Designing a minibinder against a Cytophagales thioesterase

The target is a thioesterase superfamily protein from Cytophagales.

Target sequence: MFSYNAEKVYPKVTESRVVIRFQDCDPLRHLNNAKYFDYFFNAREDQVPKLYGVEMIDMIQKYQAAWVVYNHTISYVRPARVGEWVRIHSRILWYNAHTVVLEYFMTDDSGKELKTVLWTTMRYVTLKEGKTTEHTGEVADFLKATSLQLDIANMQISDRVKVLKQALLAEKP

Starting binder sequence: SAFIHGQVARWARFFARRYQRRPEIELAEDVERAVAGGATDEELRAVLERHRRALPKIVDILLNILN

Predicted starting complex, target first:
């Protein structure tokens, strides 16, 4: 179970590498647009337990609630290619009592070229009735510890694409 | 409903990917096959119950989603 430590600085970004598989690509040898979602979700699912020492099963069992995807917004900037190693990043942009907004993005292996940005909005719901419920206890502690909590009220994904492109270029030697 | 069955399958796959052990993988495969085959709620519940001895915690979660 997640145990909040006020003296600890928690990382708020996940990063991992993965190779683009032939079976996931279209005839132009680009990663199929629909397959980006699996790459993003798998990456975050793999990294969160390693980074924070949390198991989703424990929080789901204790609170009898889980996040359900409400919306995706995706922006394809440049294609990922068959056999290419890519980097996948994820972070919680913002949350409130019942909603979480995740941002994922993919770059080339050098980390310099932005490929795709995904926003996923999730709502916290009870298992049995599927009703909206509020984040409490260890779940709320986890969100507080790991969220960037950016002011996204008037922000579009295109604003993030612009910001990310510039941030990745600024890291060049 | 098809949505609820989708959530059962989503979480079964999640646990199989997370733990990468034979029992979790077999559960996910059985669930995916049942959902793809158009199983009723009763049929899907029976699939989940077959796995209870090996995976009591996971099966309880999936049954709560289904119920």
């Amino acid at each position: 179970m997640f145990s909040y430590n006020a003296e600890k600085v928690y990382p708020k970004v996940t990063e991992s590498r993965v190779v683009i598989r032939f079976q996931d690509c279209d005839p132009l040898r680009h990663l199929n647009n629909a397959k980006y979602f699996d790459y993003f979700f798998n990456a975050r699912e793999d990294q969160v337990p390693k980074l924070y020492g949390v198991e989703m099963i424990d929080m789901i069992q204790k609170y009898q609630a889980a996040w359900v995807v409400y919306n995706h917004t995706i922006s394809y900037v440049r294609p990922a290619r068959v056999g290419e190693w890519v980097r996948i990043h994820s972070r919680i942009l913002w949350y409130n009592a019942h909603t979480v907004v995740l941002e994922y993005f993919m770059t080339d292996d050098s980390g310099k070229e932005l490929k795709t940005v995904l926003w996923t909005t999730m709502r916290y719901v009870t298992l049995k009735e599927g009703k909206t419920t509020e984040h409490t206890g260890e779940v709320a502690d986890f969100l507080k510890a790991t969220s960037l909590q950016l002011d996204i009220a008037n922000m579009q994904i295109s604003d993030r694409v612009k910001v990310l492109k510039q941030a990745l270029l600024a890291e060049k030697p | 409903s098809a949505f609820i069955h989708g959530q059962v399958a989503r979480w079964a796959r999640f646990f199989a990917r997370r733990y990468q052990r034979r029992p979790e993988i077999e559960l996910a495969e059985d669930v995916e096959r049942a959902v793809a085959g158009g199983a009723t709620d009763e049929e899907l519940r029976a699939v989940l119950e077959r796995h209870r001895r090996a995976l009591p915690k996971i099966v309880d979660i999936l049954l709560n989603i289904l119920n």

Every structure here, and every gain or loss, is a computed estimate rather than a measurement.

What happens when the binder takes Q7E, R17L, R18Q and K57R together? It scores far below the baseline, the best design so far, and has no reliable predicted pose. In the starting binder, R17 forms salt bridges with target E45 and D46, R18 with target E55, and K57 with target D58, while Q7 grazes target V68. Less positive charge may suit this acidic surface poorly, but no single mutation can be blamed.

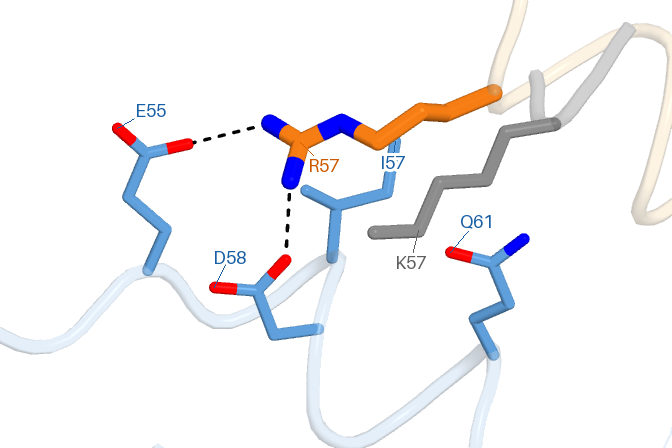
Binder K57R near target E55, I57, D58 and Q61, with the old side chain in gray, the new one in orange and target residues in blue. The close-ups each come from a single predicted structure, whose polar contacts are dashed; the text counts only contacts that most of the models share.

How does K57F fare in the binder's fourth helix? The design scores below the baseline. Phenylalanine still lies against target I57 and Q61, but loses lysine's salt bridge to D58 and hydrogen bond to Q61. Packing alone seems not to replace those polar contacts.

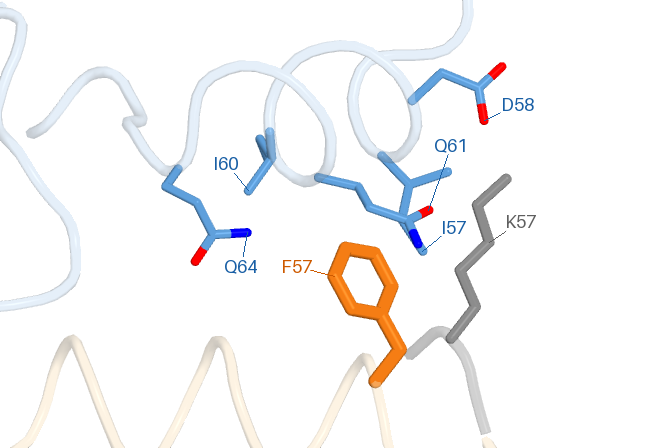
Binder K57F with target I57, D58, I60, Q61 and Q64.

What does F15H do in the binder's first helix? The score drops far below the baseline. F15 rests on target I57, whereas the histidine variant has no dependable pose. A smaller, more polar ring is probably a poor partner for that hydrophobic side chain.

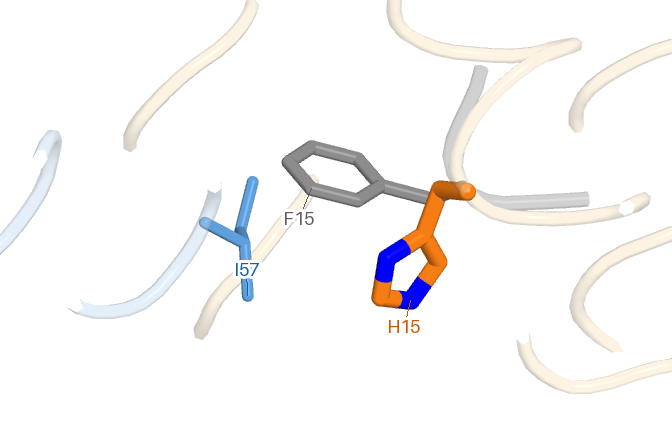
Binder F15H beside target I57.

And N64L, in the binder's fourth helix? This scores below the baseline. Asparagine hydrogen-bonds to target Q64 and touches L127; leucine keeps L127 and adds T126, but cannot make the hydrogen bond. The added packing apparently does not make up for it.

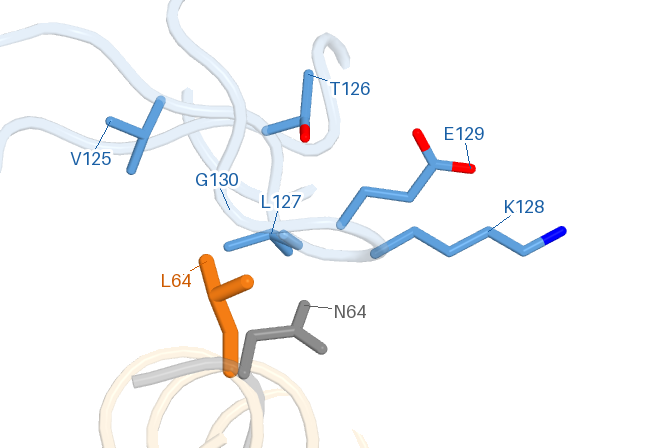
Binder N64L near target T126, L127 and K128, with the old binder overlaid on the new pose.

What follows from reversing a binder charge with K57E? The result falls below the baseline. Of lysine's contacts with target I57, D58 and Q61, only packing against Q61 remains. Glutamate may also repel D58, though the lost salt bridge is what it shares with the phenylalanine variant.

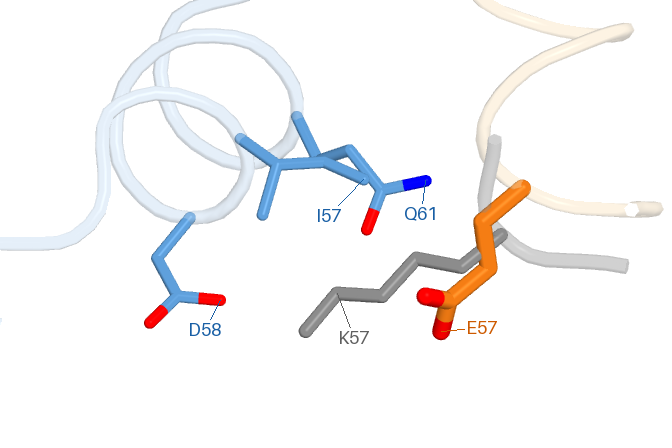
Binder K57E with target I57, D58 and Q61.

How does the design respond to R17Y in its first helix? It scores far above the baseline, and the mutation is carried forward. Arginine touched target N42 and paired with E45 and D46, yet tyrosine makes no lasting contact. Instead, the binder shifts. Its F3 now meets target E129, its I4 meets K128, and its Q7 hydrogen-bonds to the backbone of L127. Meanwhile binder W11 leaves target I60, and binder F14 leaves target E45 and M56. The gain plausibly comes from this new fit against the target's L127 to E129 loop, although the contacts do not show why tyrosine prompts the move.

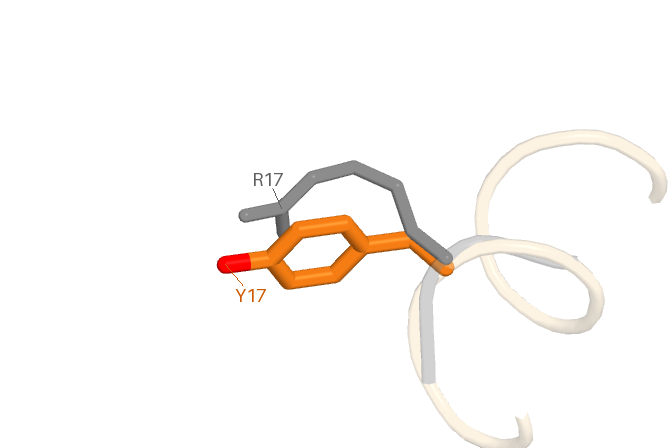
Binder R17Y, with the old binder overlaid on the new pose and no target residue close enough to draw.

Where do F3R, Q7N, V35I and L55S leave the binder? Together they score below the new baseline. Arginine only brushes target E129, where phenylalanine packed, and the shorter asparagine hydrogen-bonds to the backbone of target K128 instead of L127. Binder positions 35 and 55 make no stable target contact before or after. An altered grip on the loop may be responsible, but the four effects cannot be separated.

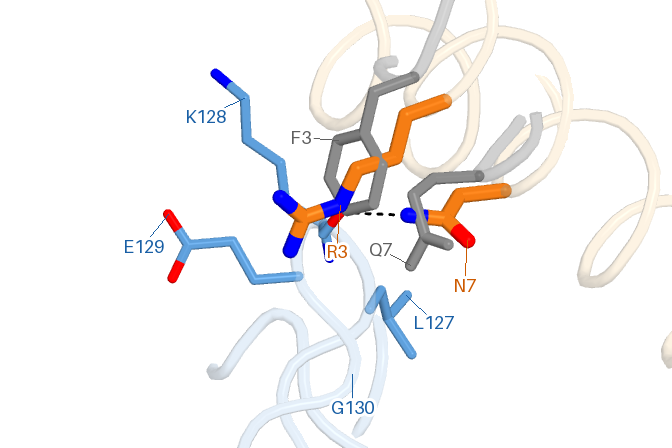
Binder Q7N and F3R near target L127, K128, E129 and G130.

What about combining F15L, Y19W, K57M and I61V? This binder scores far below the baseline, with no trustworthy pose. In the baseline, its F15, K57 and I61 all press on target I57, which its Y19 just reaches. Shrinking two hydrophobic side chains while removing the charge that pairs with target D58 may disturb this patch too much.

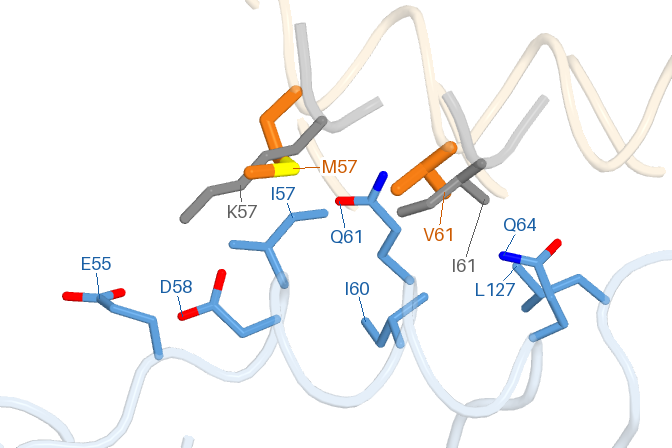
Binder I61V and K57M around target I57, D58, I60 and Q61.

How does a round with F15I, I61V, N64S and N67D turn out? Its score lands far below the baseline. Isoleucine loses the hold that binder F15 had on target I57 and I60, and valine keeps target I57 and Q61 but no longer reaches I60. Serine gains a hydrogen bond to target Q64, and the aspartate's backbone gains one to target K128, while binder K57 and D60 lose contacts with target Q61. The new bonds seem unable to offset these losses, though no mutation is isolated.

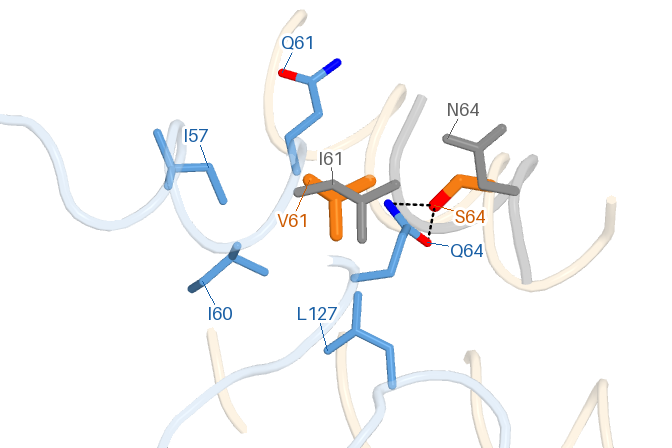
Binder I61V and N64S with target I57, I60, Q61, Q64 and L127.

What is the effect of F14V, R18K, K57M and I65L? The combination scores far below the baseline and yields no convincing pose. Beforehand, binder F14 skims target I60 and W67, binder R18 and K57 pair with target E45 and D58, and binder I65 lies against target L127 and K128. The mutations span much of the interface, so the cause is unclear.

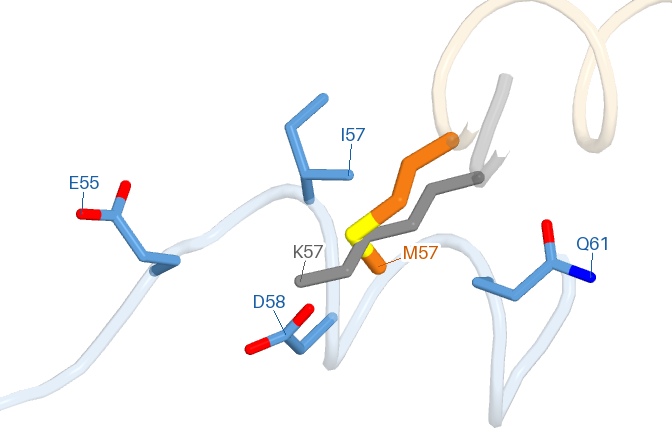
Binder K57M near target E55, I57, D58 and Q61.

What does F14M do by itself? It scores far below the baseline. Methionine loses phenylalanine's light contact with target I60 and W67, and binder D60 loses its hydrogen bond to target Q61. These small changes hardly explain so large a drop; the rigid ring may help support the binder's fold or position.

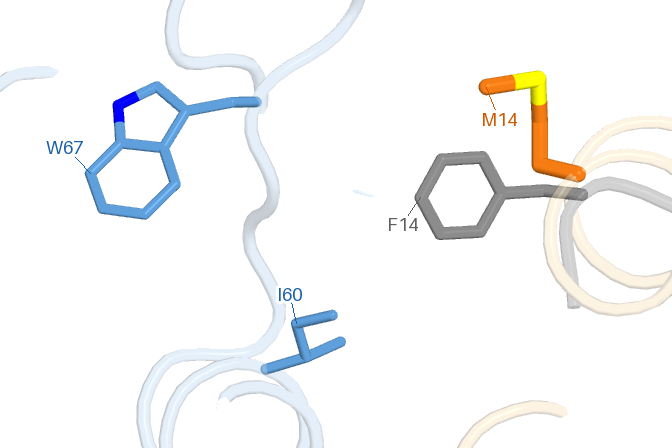
Binder F14M beside target I60 and W67.

How do R18N, K57E, I61L and I65T fare as a group? They put the score far below the baseline, and the pose is uncertain. The first two remove the binder charges that pair with target E45 and D58. The others reshape the side chain covering target I57, I60 and Q61 and put a smaller, polar one by target L127 and K128. Any of these could contribute.

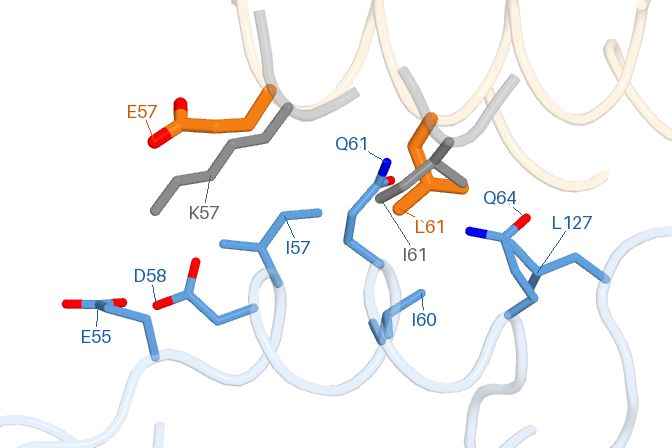
Binder I61L and K57E around target I57, D58, I60 and Q61.

What happens with Q7E alone? The binder scores below the baseline. Glutamine hydrogen-bonds to the backbone of target L127, while glutamate only grazes L127 and K128. The two are similar in size, so the likely cost is the amide's ability to donate a hydrogen bond.

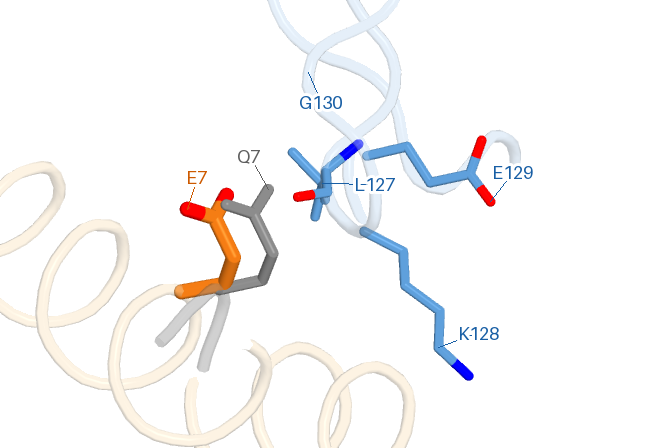
Binder Q7E near target L127, K128, E129 and G130.

And W11M, in the binder's first helix? That design comes in far below the baseline. Tryptophan spreads across target A66, V68, V125 and L127 and hydrogen-bonds to the L127 backbone. Methionine retains only the packing against L127, which suggests that hydrophobicity is not enough without the broad ring and its hydrogen bond.

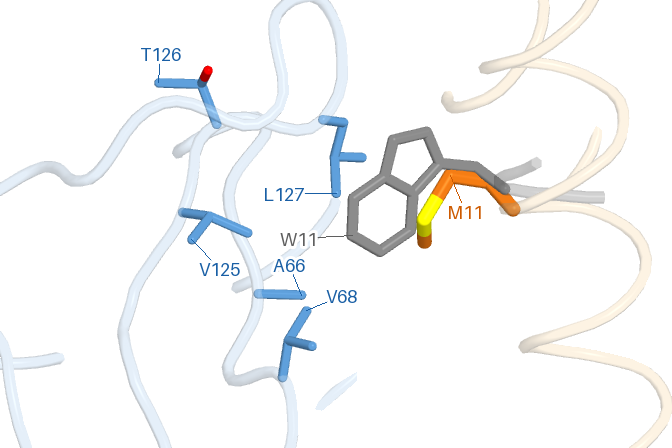
Binder W11M with target A66, V68, V125, T126 and L127.

What comes of F3H, I25R, E26D and R52A together? The design scores above the baseline, and all four are carried forward. Histidine lightly touches target K128 and E129, where phenylalanine packed on E129, and binder R18 gains contact with target M56. The other three mutations, in the binder's second and third helices, make no persistent target contact. They might act through the fold, but the contacts do not single out a cause.

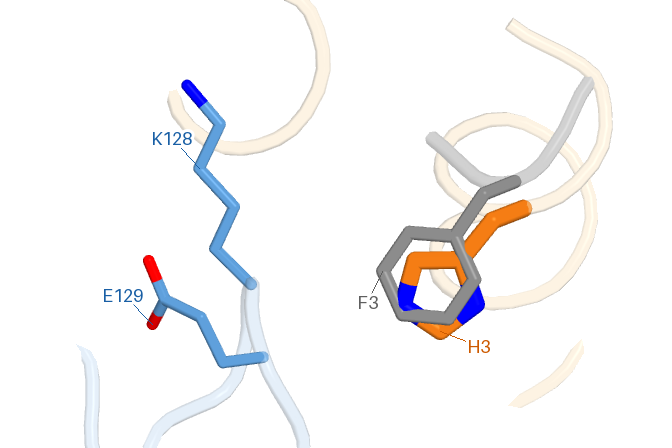
Binder F3H beside target K128 and E129.

How does the binder fare with W11T? It scores far below the baseline. Like methionine, threonine keeps only the packing against target L127, losing A66, V68, V125 and the backbone hydrogen bond. Binder I61 also slips off target I57. Both replacements suggest that this site needs tryptophan's reach.

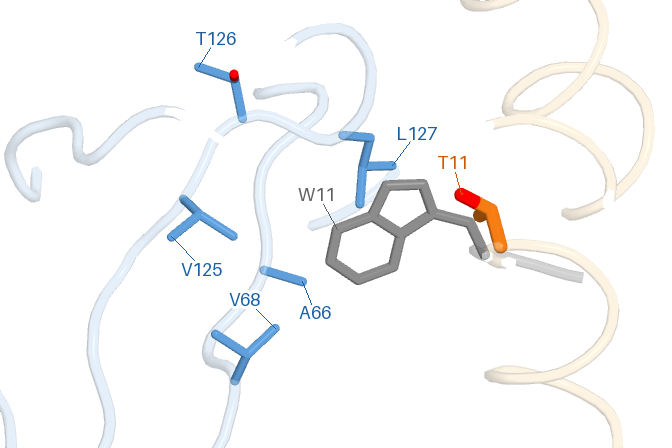
Binder W11T with target A66, V68, V125, T126 and L127.

The best design overall carries F3H, Y17 from R17Y, I25R, E26D and R52A. It scores far above the starting binder and has a confidently predicted interface.

Final binder sequence: SAHIHGQVARWARFFAYRYQRRPERDLAEDVERAVAGGATDEELRAVLERHARALPKIVDILLNILN

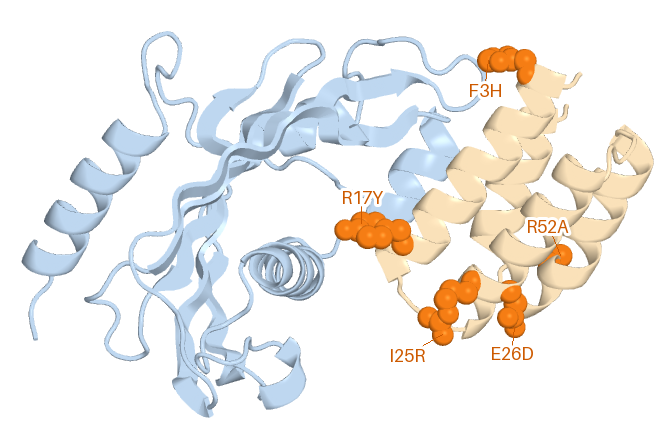
The final complex, with the target in pale blue, the binder in pale orange and side chains that differ from the start as orange spheres.

For this target, the predictions favor large hydrophobic side chains at two patches. Binder W11 covers target A66, V68, V125 and L127, while binder F15 and I61 cover target I57 and I60. They also favor a hydrogen-bond donor at binder position 7 for the target L127 backbone, and a lysine at binder position 57 for target D58. Binder R18 pairs with target E45, and binder I65 lies against target L127 and K128, though neither is changed alone, nor is I61.

The predictions argue against shrinking binder W11, replacing the rings of binder F14 or F15, making binder positions 7 or 57 acidic and, at least in the starting pose, putting leucine at binder position 64. Not every salt bridge needs preserving: tyrosine at binder position 17 gives up arginine's charge pairs, yet brings the largest predicted gain as the binder settles against the target's L127 to E129 loop.